A protein surface that mixes nonpolar side chains, exposed backbone and charges poses an awkward problem: a binder must cover the greasy parts without leaving polar groups stranded away from water. The target here, a bacterial DUF1330 domain-containing protein, presents such a surface to a helical minibinder of 87 residues. Every complex described is a computer model, and every binding outcome is a prediction drawn from those models.

Target sequence: MPAYVVGQVVVHDSEAYDEYRKRATATVEKFGGRFLARGGRVINLEGEEPATCNVILEFDSLETIEQWFSSPEYQDAKAYRDNVSVGNFMALEGL

Starting binder: MSDEEAIRAIIRLVKELRDIKRSGGDPAEFRSKLRRLAKAINEFIDKNPDNREYLEFLLALIRFMRRVLGGSMDDAERKIERLLRRQ

A model of the two together, with the target as the first chain:
Amino acid sequence: MPAYVVGQVVVHDSEAYDEYRKRATATVEKFGGRFLARGGRVINLEGEEPATCNVILEFDSLETIEQWFSSPEYQDAKAYRDNVSVGNFMALEGL
Amino acid sequence: MSDEEAIRAIIRLVKELRDIKRSGGDPAEFRSKLRRLAKAINEFIDKNPDNREYLEFLLALIRFMRRVLGGSMDDAERKIERLLRRQ
């Protein structure tokens, strides 16, 4: 069953965040994932205003997402965003 | 402190508030640190009333705080909204 990562990130635009994007994209590809949405236009349908950058990833399974997120490769990439963003990420089982 | 250093300090405060929330921490500690965050944001706004990029970032951060952590900073939010409208 596929699984998804949903990320909501408030981003301070910076060279560090640009570096995170490049490195993180490589790790997603390495673990067989793909972006379904990344920072596109957002329409608020109901509730509180969403974050400025919204991400949806697809992977083969929740287990793959856990392996990816905890991997040295992803964690090294994530360090680039730690001081220039605040994010909320979750993993969801698909149908 | 430079503007960039101040932004990074504000980000650090938000992450500390998140850590308190995740640990089931003391509500009084959360409220105290939220007041510190609101003060830092207001001081930054007063210093940078015409910098659209910083104001938009801080507005997004305030809204994120309310939605995700339950911390409201209504006065700072309204102030940023007013400043952005005149630009």

The site comprises target strands carrying V10, V11 and S85 to N88, flanked by loops bearing H12, N83, V84 and the acidic E48 and E49. The binder meets it with helices 1 and 3. Each design makes swaps in the binder and is compared with the current lead, initially the starting sequence.

## Design 1: position 61

The swap is L to Y at position 61, where the helix 3 leucine rests on target V10 and V86. The result is a large predicted loss. Tyrosine reaches the same valines, but binder V14 loses target V86 and binder F64 loses target N88. The bulkier, more polar side chain probably disturbs the packing around it.

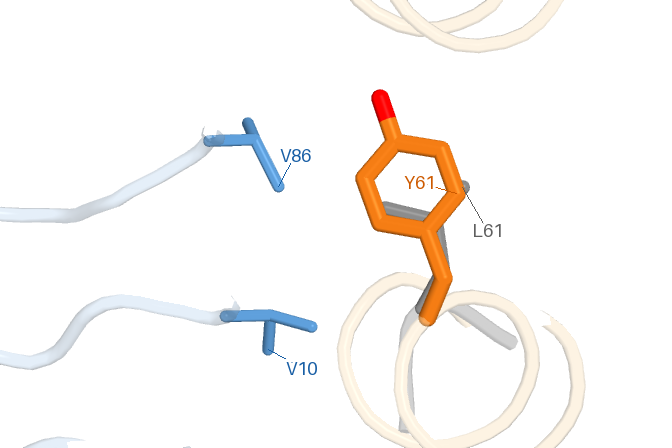
L to Y at position 61 beside target V10 and V86, with the old side chain gray, the new one orange and target residues blue. In every panel, a dashed line is a polar contact in that particular model; the text goes by what most predictions agree on, which may be fewer bonds.

## Design 2: position 4

In helix 1, E4 touches and hydrogen-bonds to target H12. Swapping E to R at position 4 reduces predicted binding. Arginine makes no lasting target contact, suggesting that it cannot replace the carboxylate as a partner for the histidine.

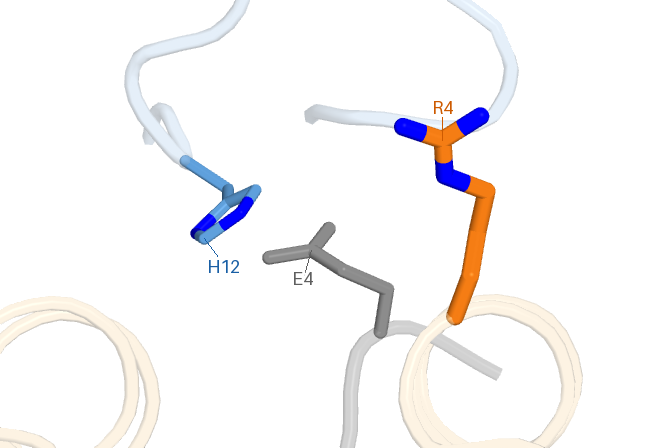
E to R at position 4, with target H12.

## Design 3: position 11

Next comes I to K at position 11, a helix 1 residue lying against target N83 and V84. This is predicted to be severely damaging. No reliable bound arrangement emerges, so the contacts offer no explanation, although partly burying a charge could be costly.

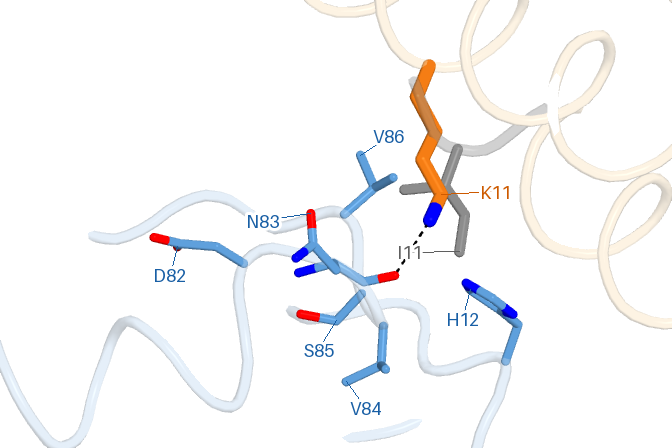
I to K at position 11, with target H12 and D82 to V86.

## Design 4: position 18

Binder R18, in helix 1, hydrogen-bonds to the backbone of target G87. With R to K at position 18, predicted binding is essentially unchanged. Lysine keeps the bond, so arginine's particular shape seems unnecessary. The current lead stays.

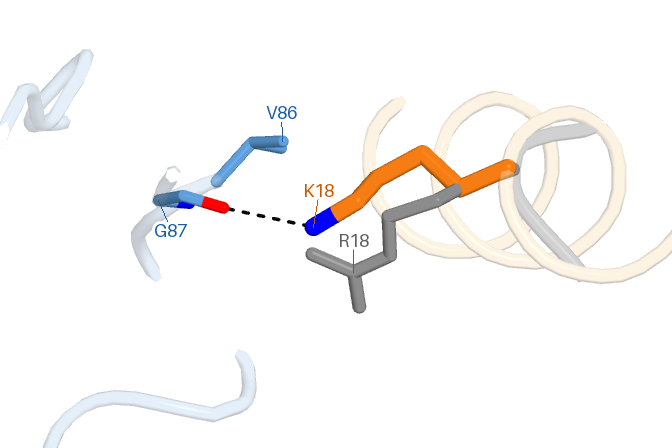
R to K at position 18, with target V86 and G87.

## Design 5: position 54

The swap Y to K at position 54 replaces a helix 3 ring that leans on target H12. The design underperforms in silico. Lysine still touches the histidine, but binder R67 loses its hydrogen bond to target Q8. A positive group may be a poor neighbor for H12.

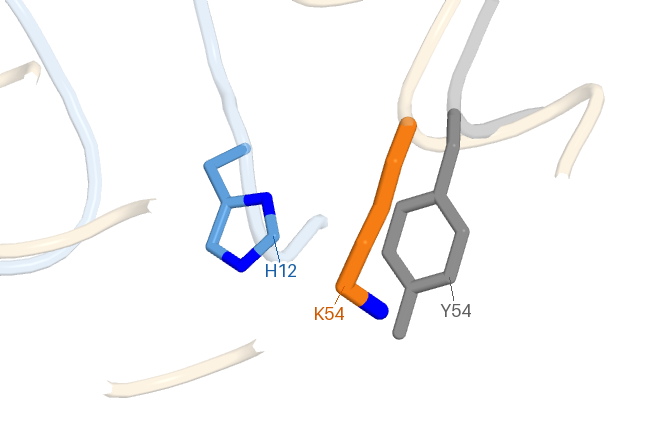
Y to K at position 54, with target H12.

## Design 6: position 4

E to K at position 4 again replaces the glutamate bonded to target H12, and yields a poorer predicted binder. Like arginine, lysine finds no stable partner. Both results suggest that a positive side chain here gives up a useful interaction without supplying another.

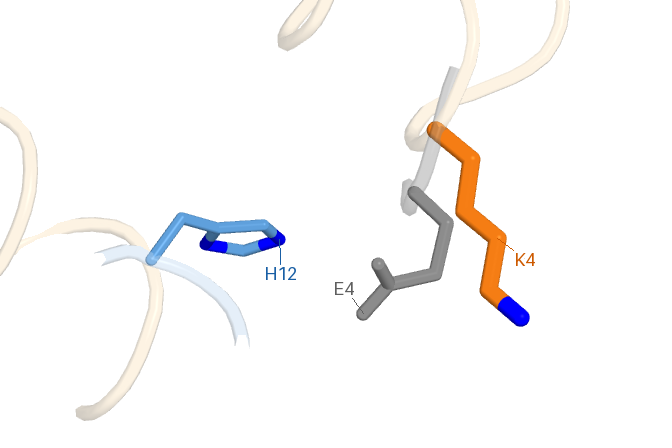
E to K at position 4, with target H12.

## Design 7: position 7

Binder I7, in helix 1, also sits against target H12. Shortening it, I to V at position 7, is predicted to be tolerated. Valine preserves the contact, so the extra carbon apparently matters little. With no clear gain, the swap is not kept.

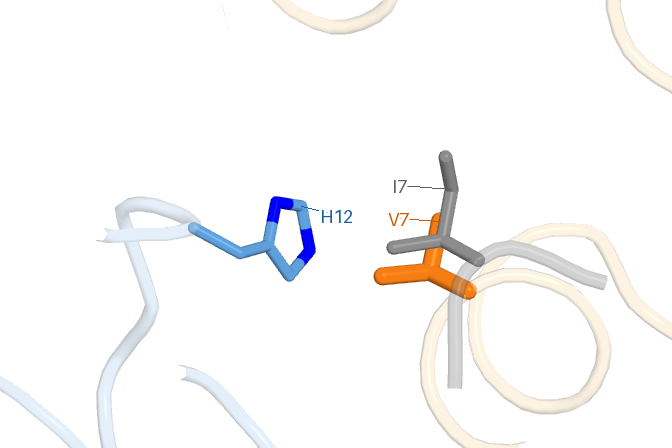
I to V at position 7, with target H12.

## Design 8: position 11

I to W at position 11 puts a large ring where isoleucine meets target N83 and V84. Predicted binding is reduced. Tryptophan spreads onto target V11, S85 and V86, while binder E4 and I7 lose target H12. Its bulk may displace the start of helix 1, so broader local contact need not mean a better fit.

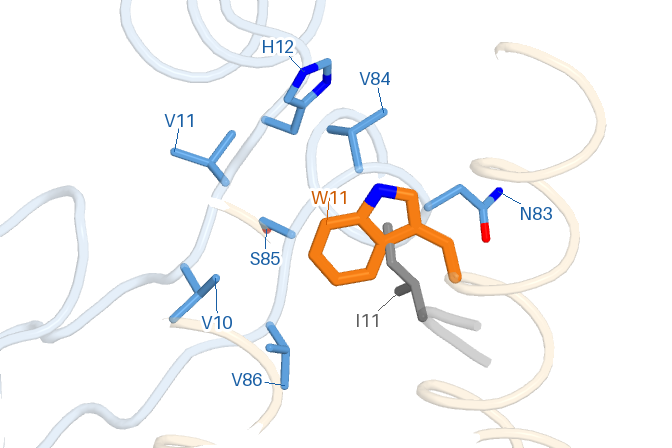
I to W at position 11, with target V10 to H12 and N83 to V86.

## Design 9: positions 11 and 57

This design pairs I to F at position 11 with F to Y at position 57. The isoleucine touches target N83 and V84, while the helix 3 phenylalanine covers target V10, V11 and H12. The pair brings a large predicted loss, and the model gives no dependable binding geometry. Crowding is plausible, but neither swap can be blamed individually.

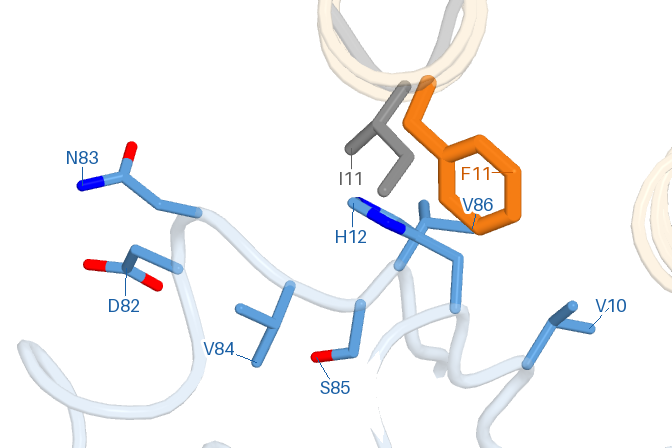
I to F at position 11, with target V10, H12 and D82 to V86.

## Design 10: positions 18 and 53

Here R to Q at position 18 accompanies E to H at position 53. The arginine bonds to the target G87 backbone, whereas the helix 3 glutamate has no persistent target contact. The design outperforms in silico and becomes the current lead, carrying both swaps forward.

Glutamine retains the backbone bond. Binder H53 settles against target H12, hydrogen-bonding to its side chain and backbone, and binder K15 gains a salt bridge to target D82. The new histidine contact is an attractive explanation, but the two swaps are not tested separately.

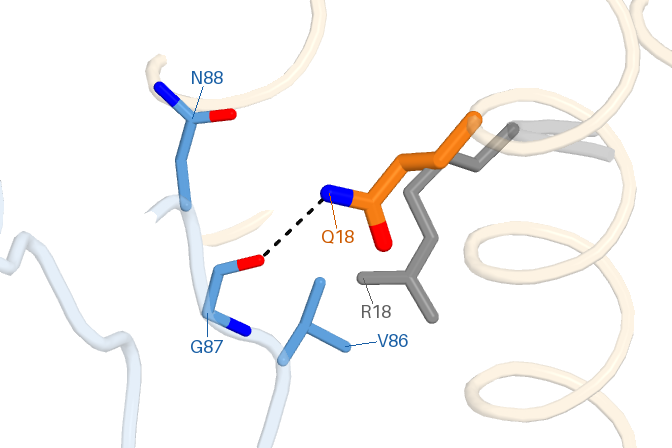
R to Q at position 18, with target V86, G87 and N88.

## Design 11: position 15

Besides that salt bridge, binder K15 in helix 1 bonds to the backbone of target D82 and S85 and touches V86. K to N at position 15 leaves predicted binding about the same. Asparagine keeps only the D82 backbone bond, suggesting that the other contacts are dispensable or offset by changes nearby. The current lead retains lysine.

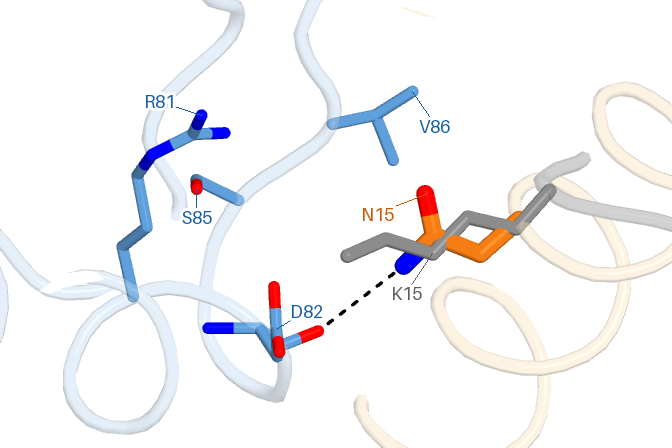
K to N at position 15, with target R81, D82, S85 and V86.

## Design 12: positions 57 and 64

The swaps are F to M at position 57 and F to Y at position 64. In helix 3, F57 covers target V10 to H12, and F64 covers target V10 and V86 to N88. Together the swaps are predicted to be damaging. Tyrosine adds hydrogen bonds to target N88 and the G87 backbone, but methionine touches only V10. Lost aromatic coverage may outweigh the new bonds, though the tyrosine could itself be costly.

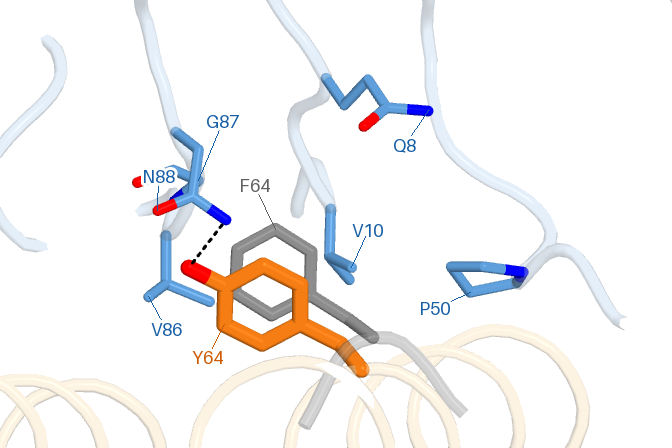
F to Y at position 64, with target Q8, V10, P50 and V86 to N88.

## Design 13: positions 14 and 64

V to P at position 14, where helix 1 touches target V86, joins F to Y at position 64, over target V10 and V86 to N88. Predicted binding is sharply reduced. Both residues keep their contacts, and tyrosine bonds to the target G87 and N88 backbone. Proline lacks the amide hydrogen that a helix needs, making distortion a likely cause, although its effect is not isolated.

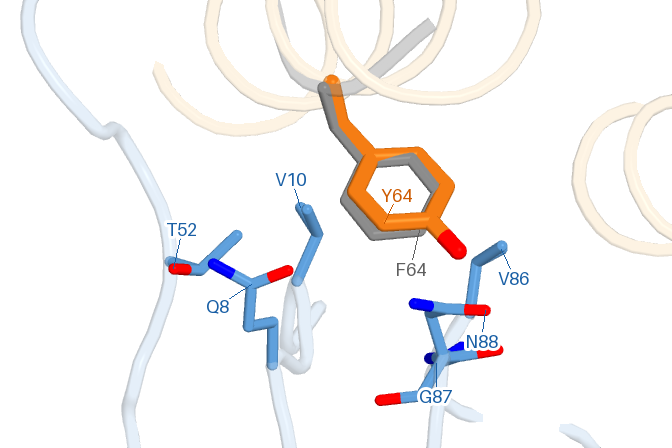
F to Y at position 64, with target Q8, V10, T52 and V86 to N88.

## Design 14: positions 8 and 11

This design combines R to N at position 8 with I to Q at position 11. In the current lead, R8 touches target N83, and I11 touches target V84 and V86. It is a much poorer predicted binder. Asparagine only grazes the target, while glutamine hydrogen-bonds to target H12 and the N83 and S85 backbone. Those bonds may not repay the cost of removing an amide from water, but either swap could contribute.

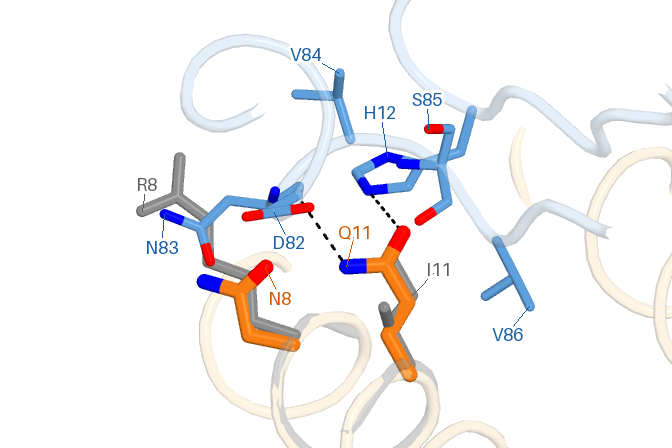
R to N at position 8 and I to Q at position 11, with target H12 and D82 to V86.

## Design 15: position 54

Y to D at position 54 replaces the ring against target H12 with a short acid. The result is a predicted gain, and this design becomes the current lead. Aspartate hydrogen-bonds to H12, while binder E4 and H53 give up their bonds to that side chain. Given the earlier result with lysine, the histidine seems to favor a well-placed acceptor here over a positive group or simple ring contact.

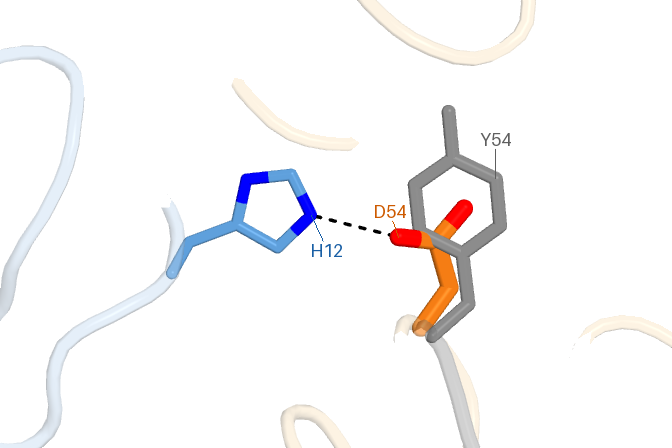
Y to D at position 54, with target H12.

## Design 16: position 45

Binder I45, in helix 2, has no regular contact with the target. I to V at position 45 is predicted to be neutral and is not kept. Valine also stays clear of the interface, as might be expected for so conservative a change.

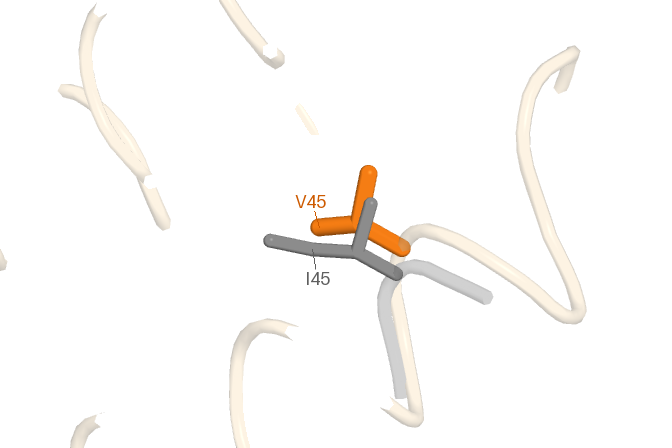
I to V at position 45, with no target residue near enough to be drawn.

## Design 17: position 7

I to E at position 7 replaces the isoleucine against target H12 with another acid. The design underperforms in silico, leaving the current lead in place. Glutamate hydrogen-bonds to H12, but binder H53 loses its bond to that residue's backbone and binder I11 loses target V86. With binder D54 already engaged, another carboxylate may compete for the histidine.

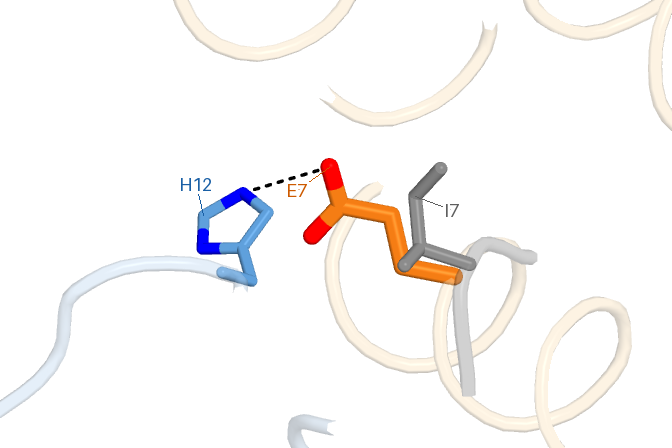
I to E at position 7, with target H12.

## What the target favors

The best is design 15, which carries R to Q at position 18, E to H at position 53 and Y to D at position 54. It is a far better predicted binder than the start, with a confidently modeled interface.

Final binder: MSDEEAIRAIIRLVKELQDIKRSGGDPAEFRSKLRRLAKAINEFIDKNPDNRHDLEFLLALIRFMRRVLGGSMDDAERKIERLLRRQ

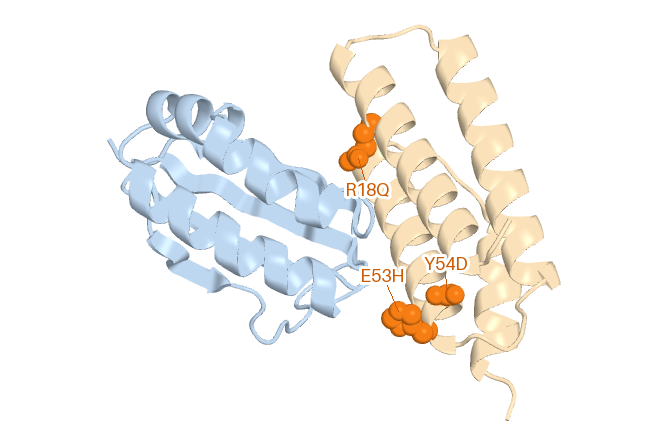
The final complex, with the target pale blue, the binder pale orange and side chains that differ from the start as orange spheres.

The predictions favor a nonpolar center, with binder I11, V14, F57, L61 and F64 covering the target's valines. Isoleucine at position 11 fares better than every replacement tried, although some come with a second swap. Around that center, donors at binder positions 15 and 18 meet the target backbone and need not be charged. Binder R63, R66 and R67 form salt bridges with target E48 and E49, though no swap tests their importance.

At target H12, the predictions favor aspartate at binder position 54, histidine at 53 (tested only alongside glutamine at 18) and a small branched nonpolar residue at 7. They argue against positive charge at positions 4 and 54, a further acid at 7, charge or extra bulk at 11, tyrosine at 61 and probably proline within helix 1. New hydrogen bonds appear most useful at the edge of this site, where they can leave the nonpolar packing largely intact.